The starting design is a 71-residue minibinder that lays its first helix against a NUDIX hydrolase from Actinomycetota, with strands and loops adding contacts alongside.

Target sequence: MVDDERVTIKHATASAFVFCCLPAGWRIGLIVHPIFGRLMLPGGHVEPEESAPEAALREVTEESGLSVRLVAGPAARLPSGFPQSAVRVPPPWWILEQPIPADHHLAQPHLHIDHLYVAVADSPEPVSAAAHPFGWHSAAGLAGLPMFADTRMLAGALFGWLAEPGGLAGCAGDLAADGGAGI

Starting binder: SEKVYYSDDPEYDLDRGILIFEEDFPGYSFKPEVEEGIDDDGEEYLFVIVTMYDKDGNEVDEKEFDFYKRR

Here is the predicted structure of the unmutated complex.
Amino acid sequence: MVDDERVTIKHATASAFVFCCLPAGWRIGLIVHPIFGRLMLPGGHVEPEESAPEAALREVTEESGLSVRLVAGPAARLPSGFPQSAVRVPPPWWILEQPIPADHHLAQPHLHIDHLYVAVADSPEPVSAAAHPFGWHSAAGLAGLPMFADTRMLAGALFGWLAEPGGLAGCAGDLAADGGAGI
Amino acid sequence: SEKVYYSDDPEYDLDRGILIFEEDFPGYSFKPEVEEGIDDDGEEYLFVIVTMYDKDGNEVDEKEFDFYKRR
């Protein structure tokens, strides 16, 4: 006889921290939640026919209308000369499991296995219609905005990484502001 | 009176919305109830009721809305 056991279901999801270098410096792109107006990452479920990085790129375009490219994170690199028989996909910068406190008619208790990517838009202008309102924010501009705490913390860490030598190419607005502030 | 919302992934946005409720009302718990429906025009939607409970398990509020997938 099968025991009555609850099984925690895990849904693969993907999200992206989207950056653009504007004349005034680096900006992060955030969508607005359709019901509650919170600022959050573009993201959604990984569908059966796609990998997590493909889902991240698709969700960014669907929700913001932007064309973006993924940025390689600190993950271990494949050895030189690795066989090409398997298709390499970009690894996420982080994987976080987010419990969803839901026990409703259509779902068992579940969680999101969220695959977090970093992406860059070469232009702040959408190339297609966006499913959600979307905006660009400076690091300082995030203060006091309605965001999840973990998103805010990781966004702050990524702005710090963008400001370091050896990250992405410097953004002219950030360099000018740093040089003009004195010491 | 029901509100109507749209999303490219309504179930994902509902799940993320529950996290917003928990952040906005620390110490409370929330129970979504979701039913699939079809409106008079044949469009599929989620009918959603979110019930809020205090720390003692008493129901203290309830929010209701329809959630459609954007085409």

On that helix, the binder's D15 hydrogen-bonds to target H110 and H112, its L19 and I20 meet target F148, and its E23 and D24 form salt bridges with target R38. All structures and binding effects here are computed, and none was measured. Each mutant alters the best design so far and is compared with it.

What does G17→I do, at a helix position that only grazes target H33 and F36?

Result: The modelled interaction gets much stronger, and the mutation is kept. I17 rests against target F36, the pose shifts, and binder Y5 reaches target H33 and P34. The added hydrocarbon probably fills space that glycine left empty.

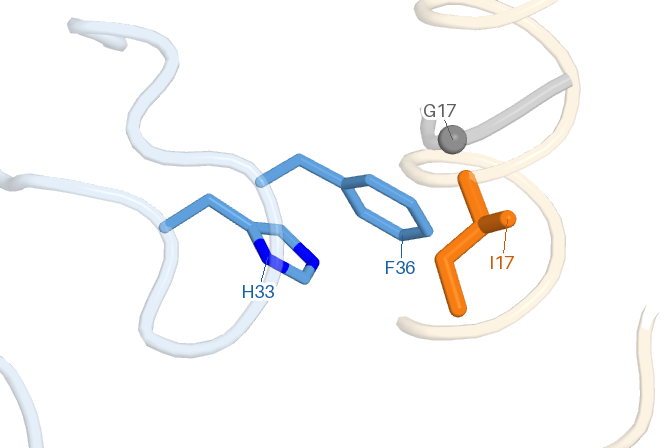
G17→I near target H33 and F36, with the old side chain gray, the new one orange and target residues blue. Throughout, dashed lines are the polar contacts of just the one model drawn; the text goes by what most predictions agree on, which may be fewer bonds.

What about E23→P, where the glutamate pairs with target R38, touches F148 and hydrogen-bonds to the A149 backbone?

Result: Predicted binding is far weaker, so E23 stays. No reliable pose emerges, but proline removes the charge and may distort the helix.

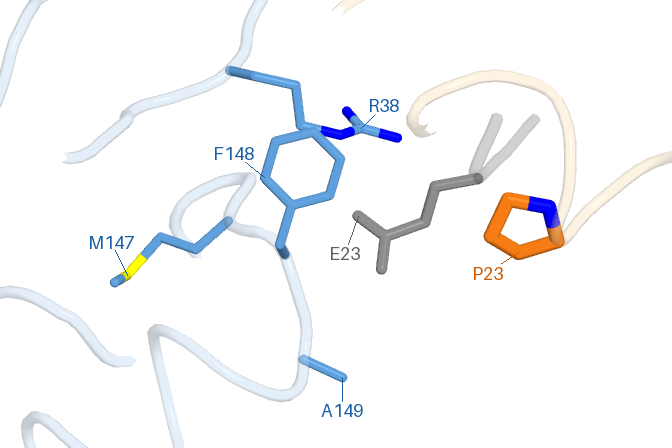
E23→P beside target R38, M147, F148 and A149.

How does V4→T/E22→Q fare, given that V4 brushes target I35 and E22 lies against target P101?

Result: The modelled interface improves, and both mutations carry forward. The new residues keep the same contacts, leaving the gain unexplained and neither mutation singled out.

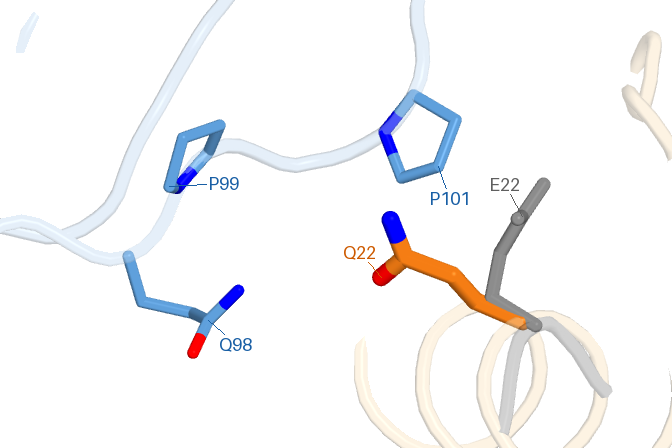
E22→Q beside target Q98, P99 and P101.

Does I49→T matter, at a strand position with no consistent target contact?

Result: Predicted binding is about the same, and I49 stays. Threonine does not engage the target either.

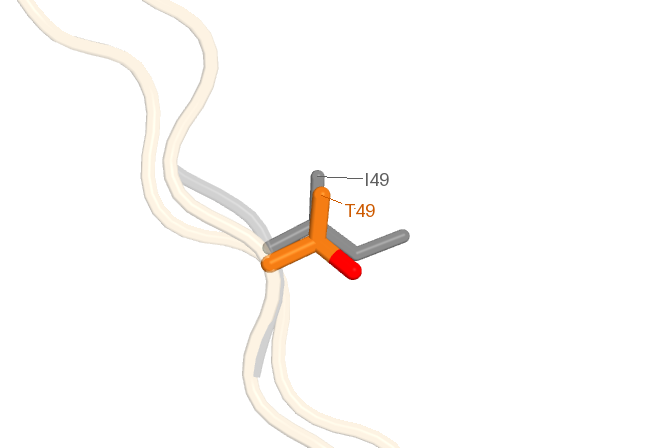
I49→T, with no target residue close enough to draw.

What happens with I17→G/I20→T, when I17 touches target F36 and I20 sits among target H33, F36, R38 and F148?

Result: The modelled interface deteriorates sharply, and both isoleucines stay. The pose shifts, G17 only skims the target, and T20 loses target H33 and F148. Less hydrophobic bulk against these rings is the likely cause.

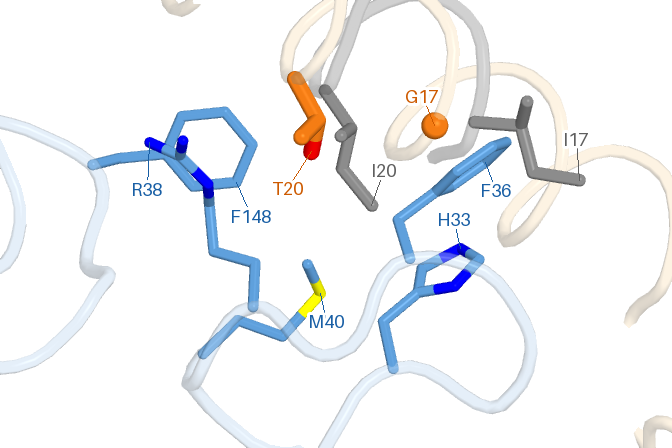
I17→G/I20→T among target H33, F36, R38, M40 and F148.

What comes of G27→D/I49→T, at loop and strand positions that both lack steady target contacts?

Result: The modelled interaction is essentially unchanged, and neither is kept. Both new residues remain off the interface.

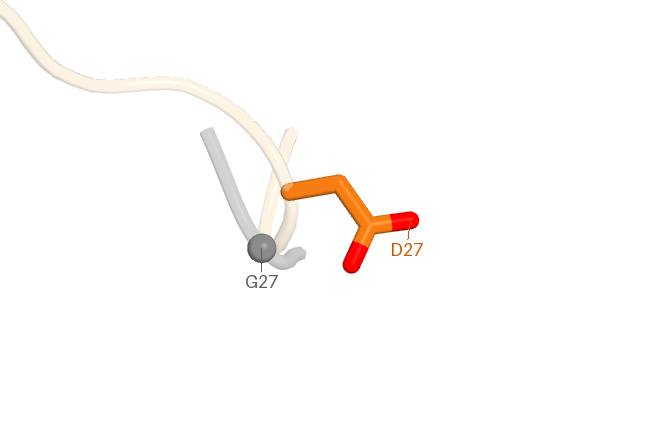
G27→D, with no target residue near enough to show.

And K3→L/I20→T, which changes a lysine touching target I35 and the isoleucine among target H33, F36, R38 and F148?

Result: The pair is expected to hurt badly and is dropped. L3 still touches target I35, while T20 again loses target H33 and F148. Two large losses now implicate I20→T, although neither isolates it.

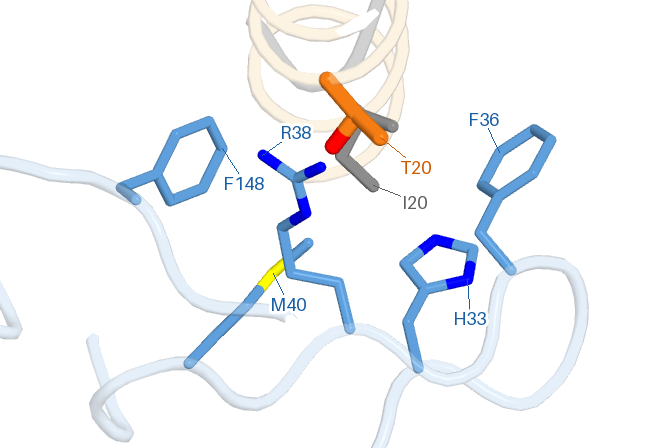
I20→T among target H33, F36, R38, M40 and F148.

Binder D15 touches target I100 and hydrogen-bonds to H110 and H112. Binder R16 touches target M40, hydrogen-bonds to the L41 backbone and pairs with E63. What does D15→S/R16→K do?

Result: The modelled interaction gets much weaker, and the mutant is discarded. S15 retains only target I100, and K16 only target M40. New hydrogen bonds from binder E11 to target H45 and H110 apparently cannot compensate. Serine may be too short, and lysine lacks arginine's broad hydrogen-bonding head.

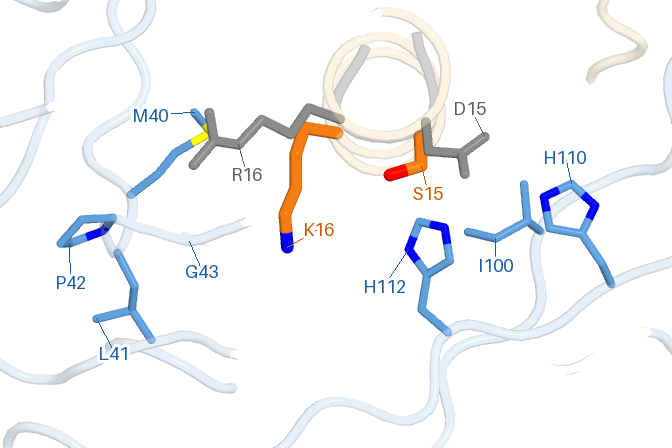
D15→S/R16→K near target M40, L41, I100, H110 and H112.

How about R16→Y/F21→W, replacing the arginine at target M40, L41 and E63 and a ring against target F36?

Result: Predicted binding is much weaker, so neither carries forward. Y16 touches target M40, H112 and F148 but lacks the salt bridge and backbone hydrogen bond, while W21 still meets target F36. The lost polar bonds seem the likelier cause, though tryptophan's bulk could contribute.

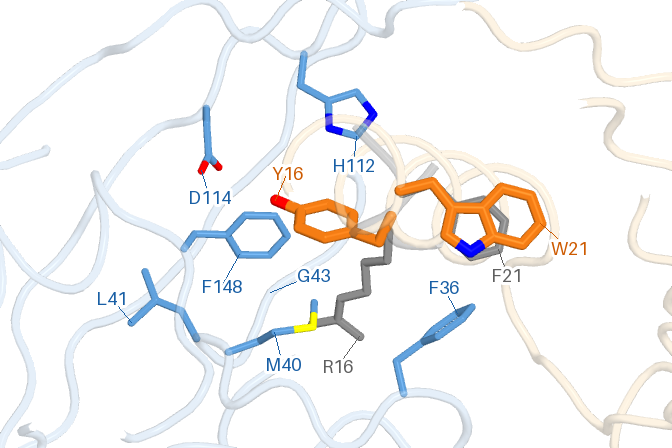
R16→Y/F21→W near target F36, M40, L41, H112 and F148.

What follows from E23→M/Y53→F, where E23 engages target R38, F148 and A149, and Y53 leans on target H104?

Result: The modelled interface deteriorates greatly, and the pair is set aside. F53 keeps its contact. M23 lies against target R38 and F148 without the salt bridge or backbone hydrogen bond, suggesting that this site needs the carboxylate, although Y53→F may share the blame.

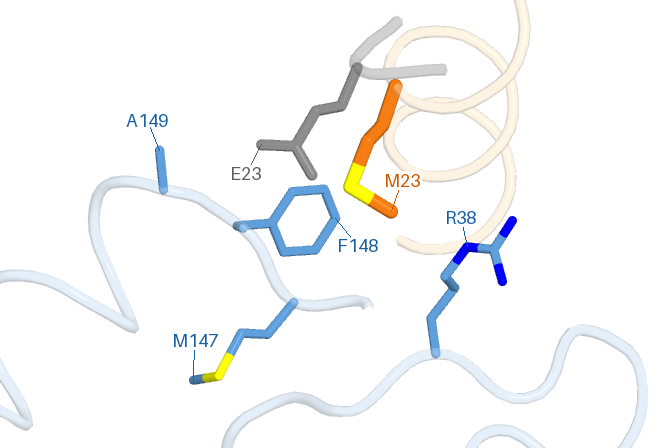
E23→M beside target R38, M147, F148 and A149.

Where does R16→K/I17→L lead, with R16 holding target M40, L41 and E63, and I17 against target F36?

Result: These mutations are expected to hurt greatly and are not kept. L17 still meets target F36, and K16 touches target M40 and F148 but again lacks arginine's polar bonds. Positive charge alone seems insufficient, though leucine's different shape may also matter.

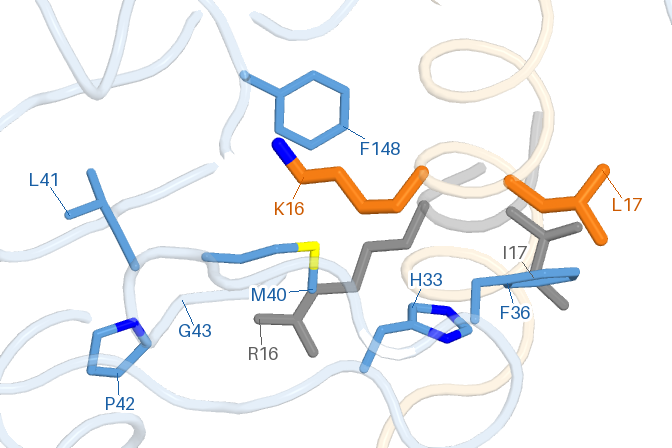
R16→K/I17→L near target H33, F36, M40, L41 and F148.

Does E33→L make a difference, on a binder strand position without a stable target contact?

Result: The modelled interface is about as good as before, and E33 stays. Leucine finds no lasting partner either.

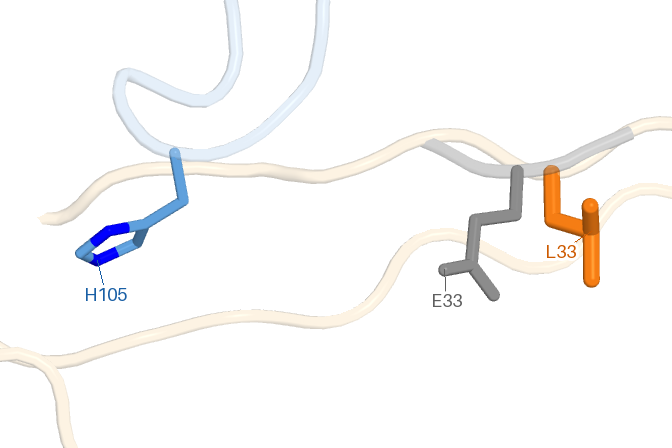
E33→L near target H105.

What about E11→L/M52→Q, where E11 touches target H45 and M52 has no regular target partner?

Result: Predicted binding is weaker, and both are dropped. Neither new residue holds a target contact. Losing the touch on target H45 may explain this, though Q52 could affect the binder's own fold.

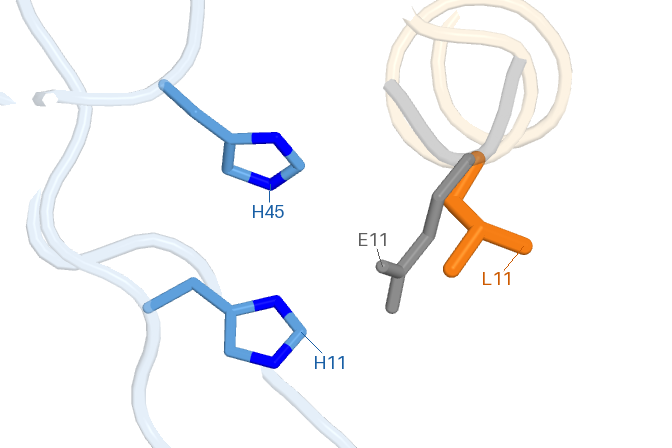
E11→L near target H11 and H45.

How does F21→L fare, replacing the ring that lies against target F36?

Result: The modelled interaction holds about level, and F21 stays. Leucine keeps the contact, so an aromatic ring appears unnecessary here.

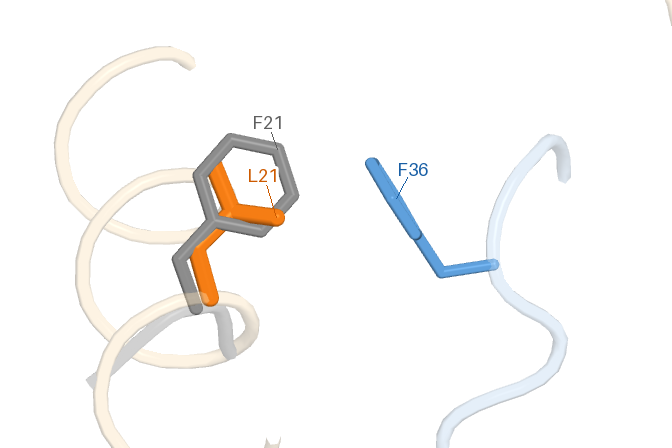
F21→L beside target F36.

What does F65→N do to a strand position that covers target I35 and F36?

Result: The modelled interaction gets far weaker, so F65 remains. N65 has no steady target contact, and binder R70 also lets go of target A131. A small polar side chain probably leaves the hydrophobic patch poorly covered.

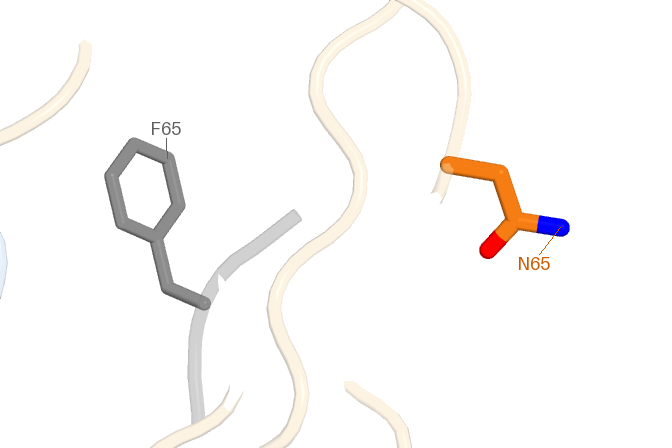
F65→N, with the old binder laid onto the new pose and no target residue close enough to draw.

And S29→E/P32→I, where S29 just brushes target H104 and P32 makes no consistent contact?

Result: The modelled interface deteriorates, and the pair is rejected. E29 makes no lasting contact, I32 now touches target H104, and binder D15 loses its packing against target H110. The strand changes may disturb the fit, but the cause is unclear.

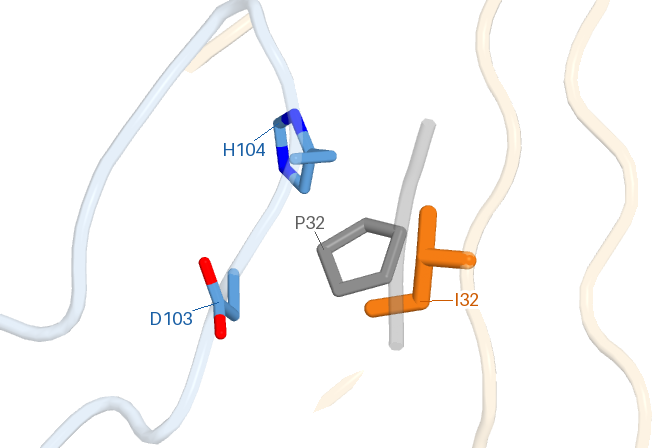
P32→I near target D103 and H104.

What happens with Q22→M, where glutamine rests on target P101?

Result: Predicted binding hardly changes, and Q22 stays. Methionine makes the same contact, suggesting that the amide is not essential.

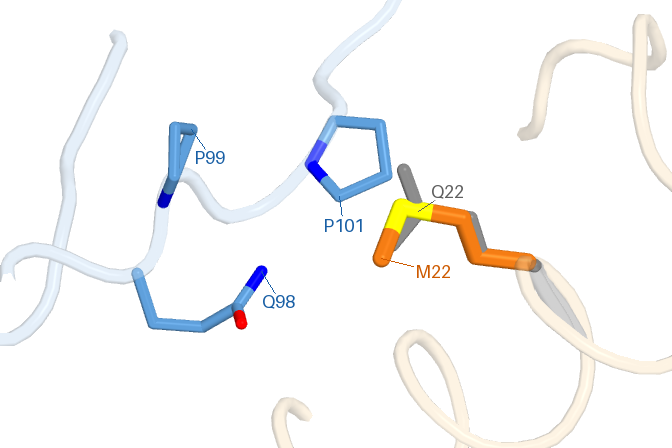
Q22→M beside target Q98, P99 and P101.

Does E33→D matter, shortening an acid that has no steady hold on the target?

Result: The modelled interaction is much the same, and E33 is retained. Aspartate, like leucine, stays out of the interface.

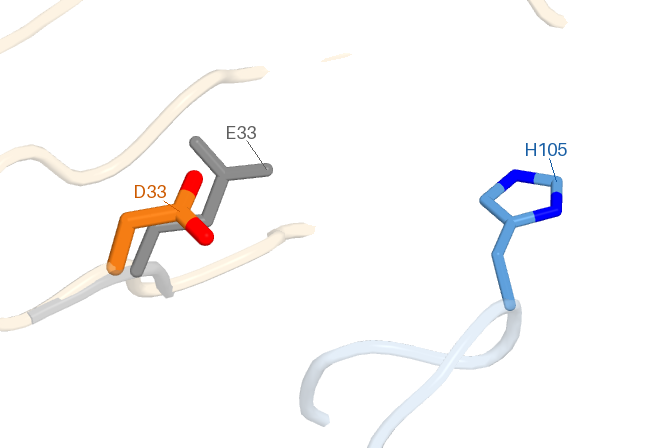
E33→D near target H105.

The best design overall is V4→T/G17→I/E22→Q, with predicted binding far stronger than the starting design's and a confidently modelled interface.

Its sequence: SEKTYYSDDPEYDLDRIILIFQEDFPGYSFKPEVEEGIDDDGEEYLFVIVTMYDKDGNEVDEKEFDFYKRR

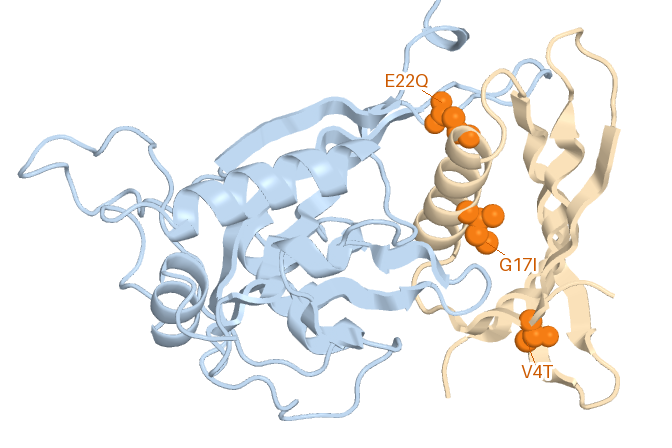
The whole final complex, with the target pale blue, the binder pale orange and side chains that differ from the start as orange spheres.

For this target, the predictions favor hydrophobic cover over its I35, F36 and F148, supplied by isoleucines at binder positions 17 and 20 and phenylalanine at 65. Single mutations support 17 and 65, while the case for 20 rests on pairs.

They also favor specific polar partners, judging mostly from paired mutations: binder D15 for target H110 and H112, binder R16 for target E63 and the L41 backbone, and binder E23 for target R38 and the A149 backbone. Binder position 21 accepts phenylalanine or leucine, 22 accepts glutamine or methionine, and 33 and 49 tolerate the changes tried. The predictions argue against small or polar residues over the hydrophobic patch, proline at 23, and replacements that keep a contact but give up its hydrogen bonds or salt bridge.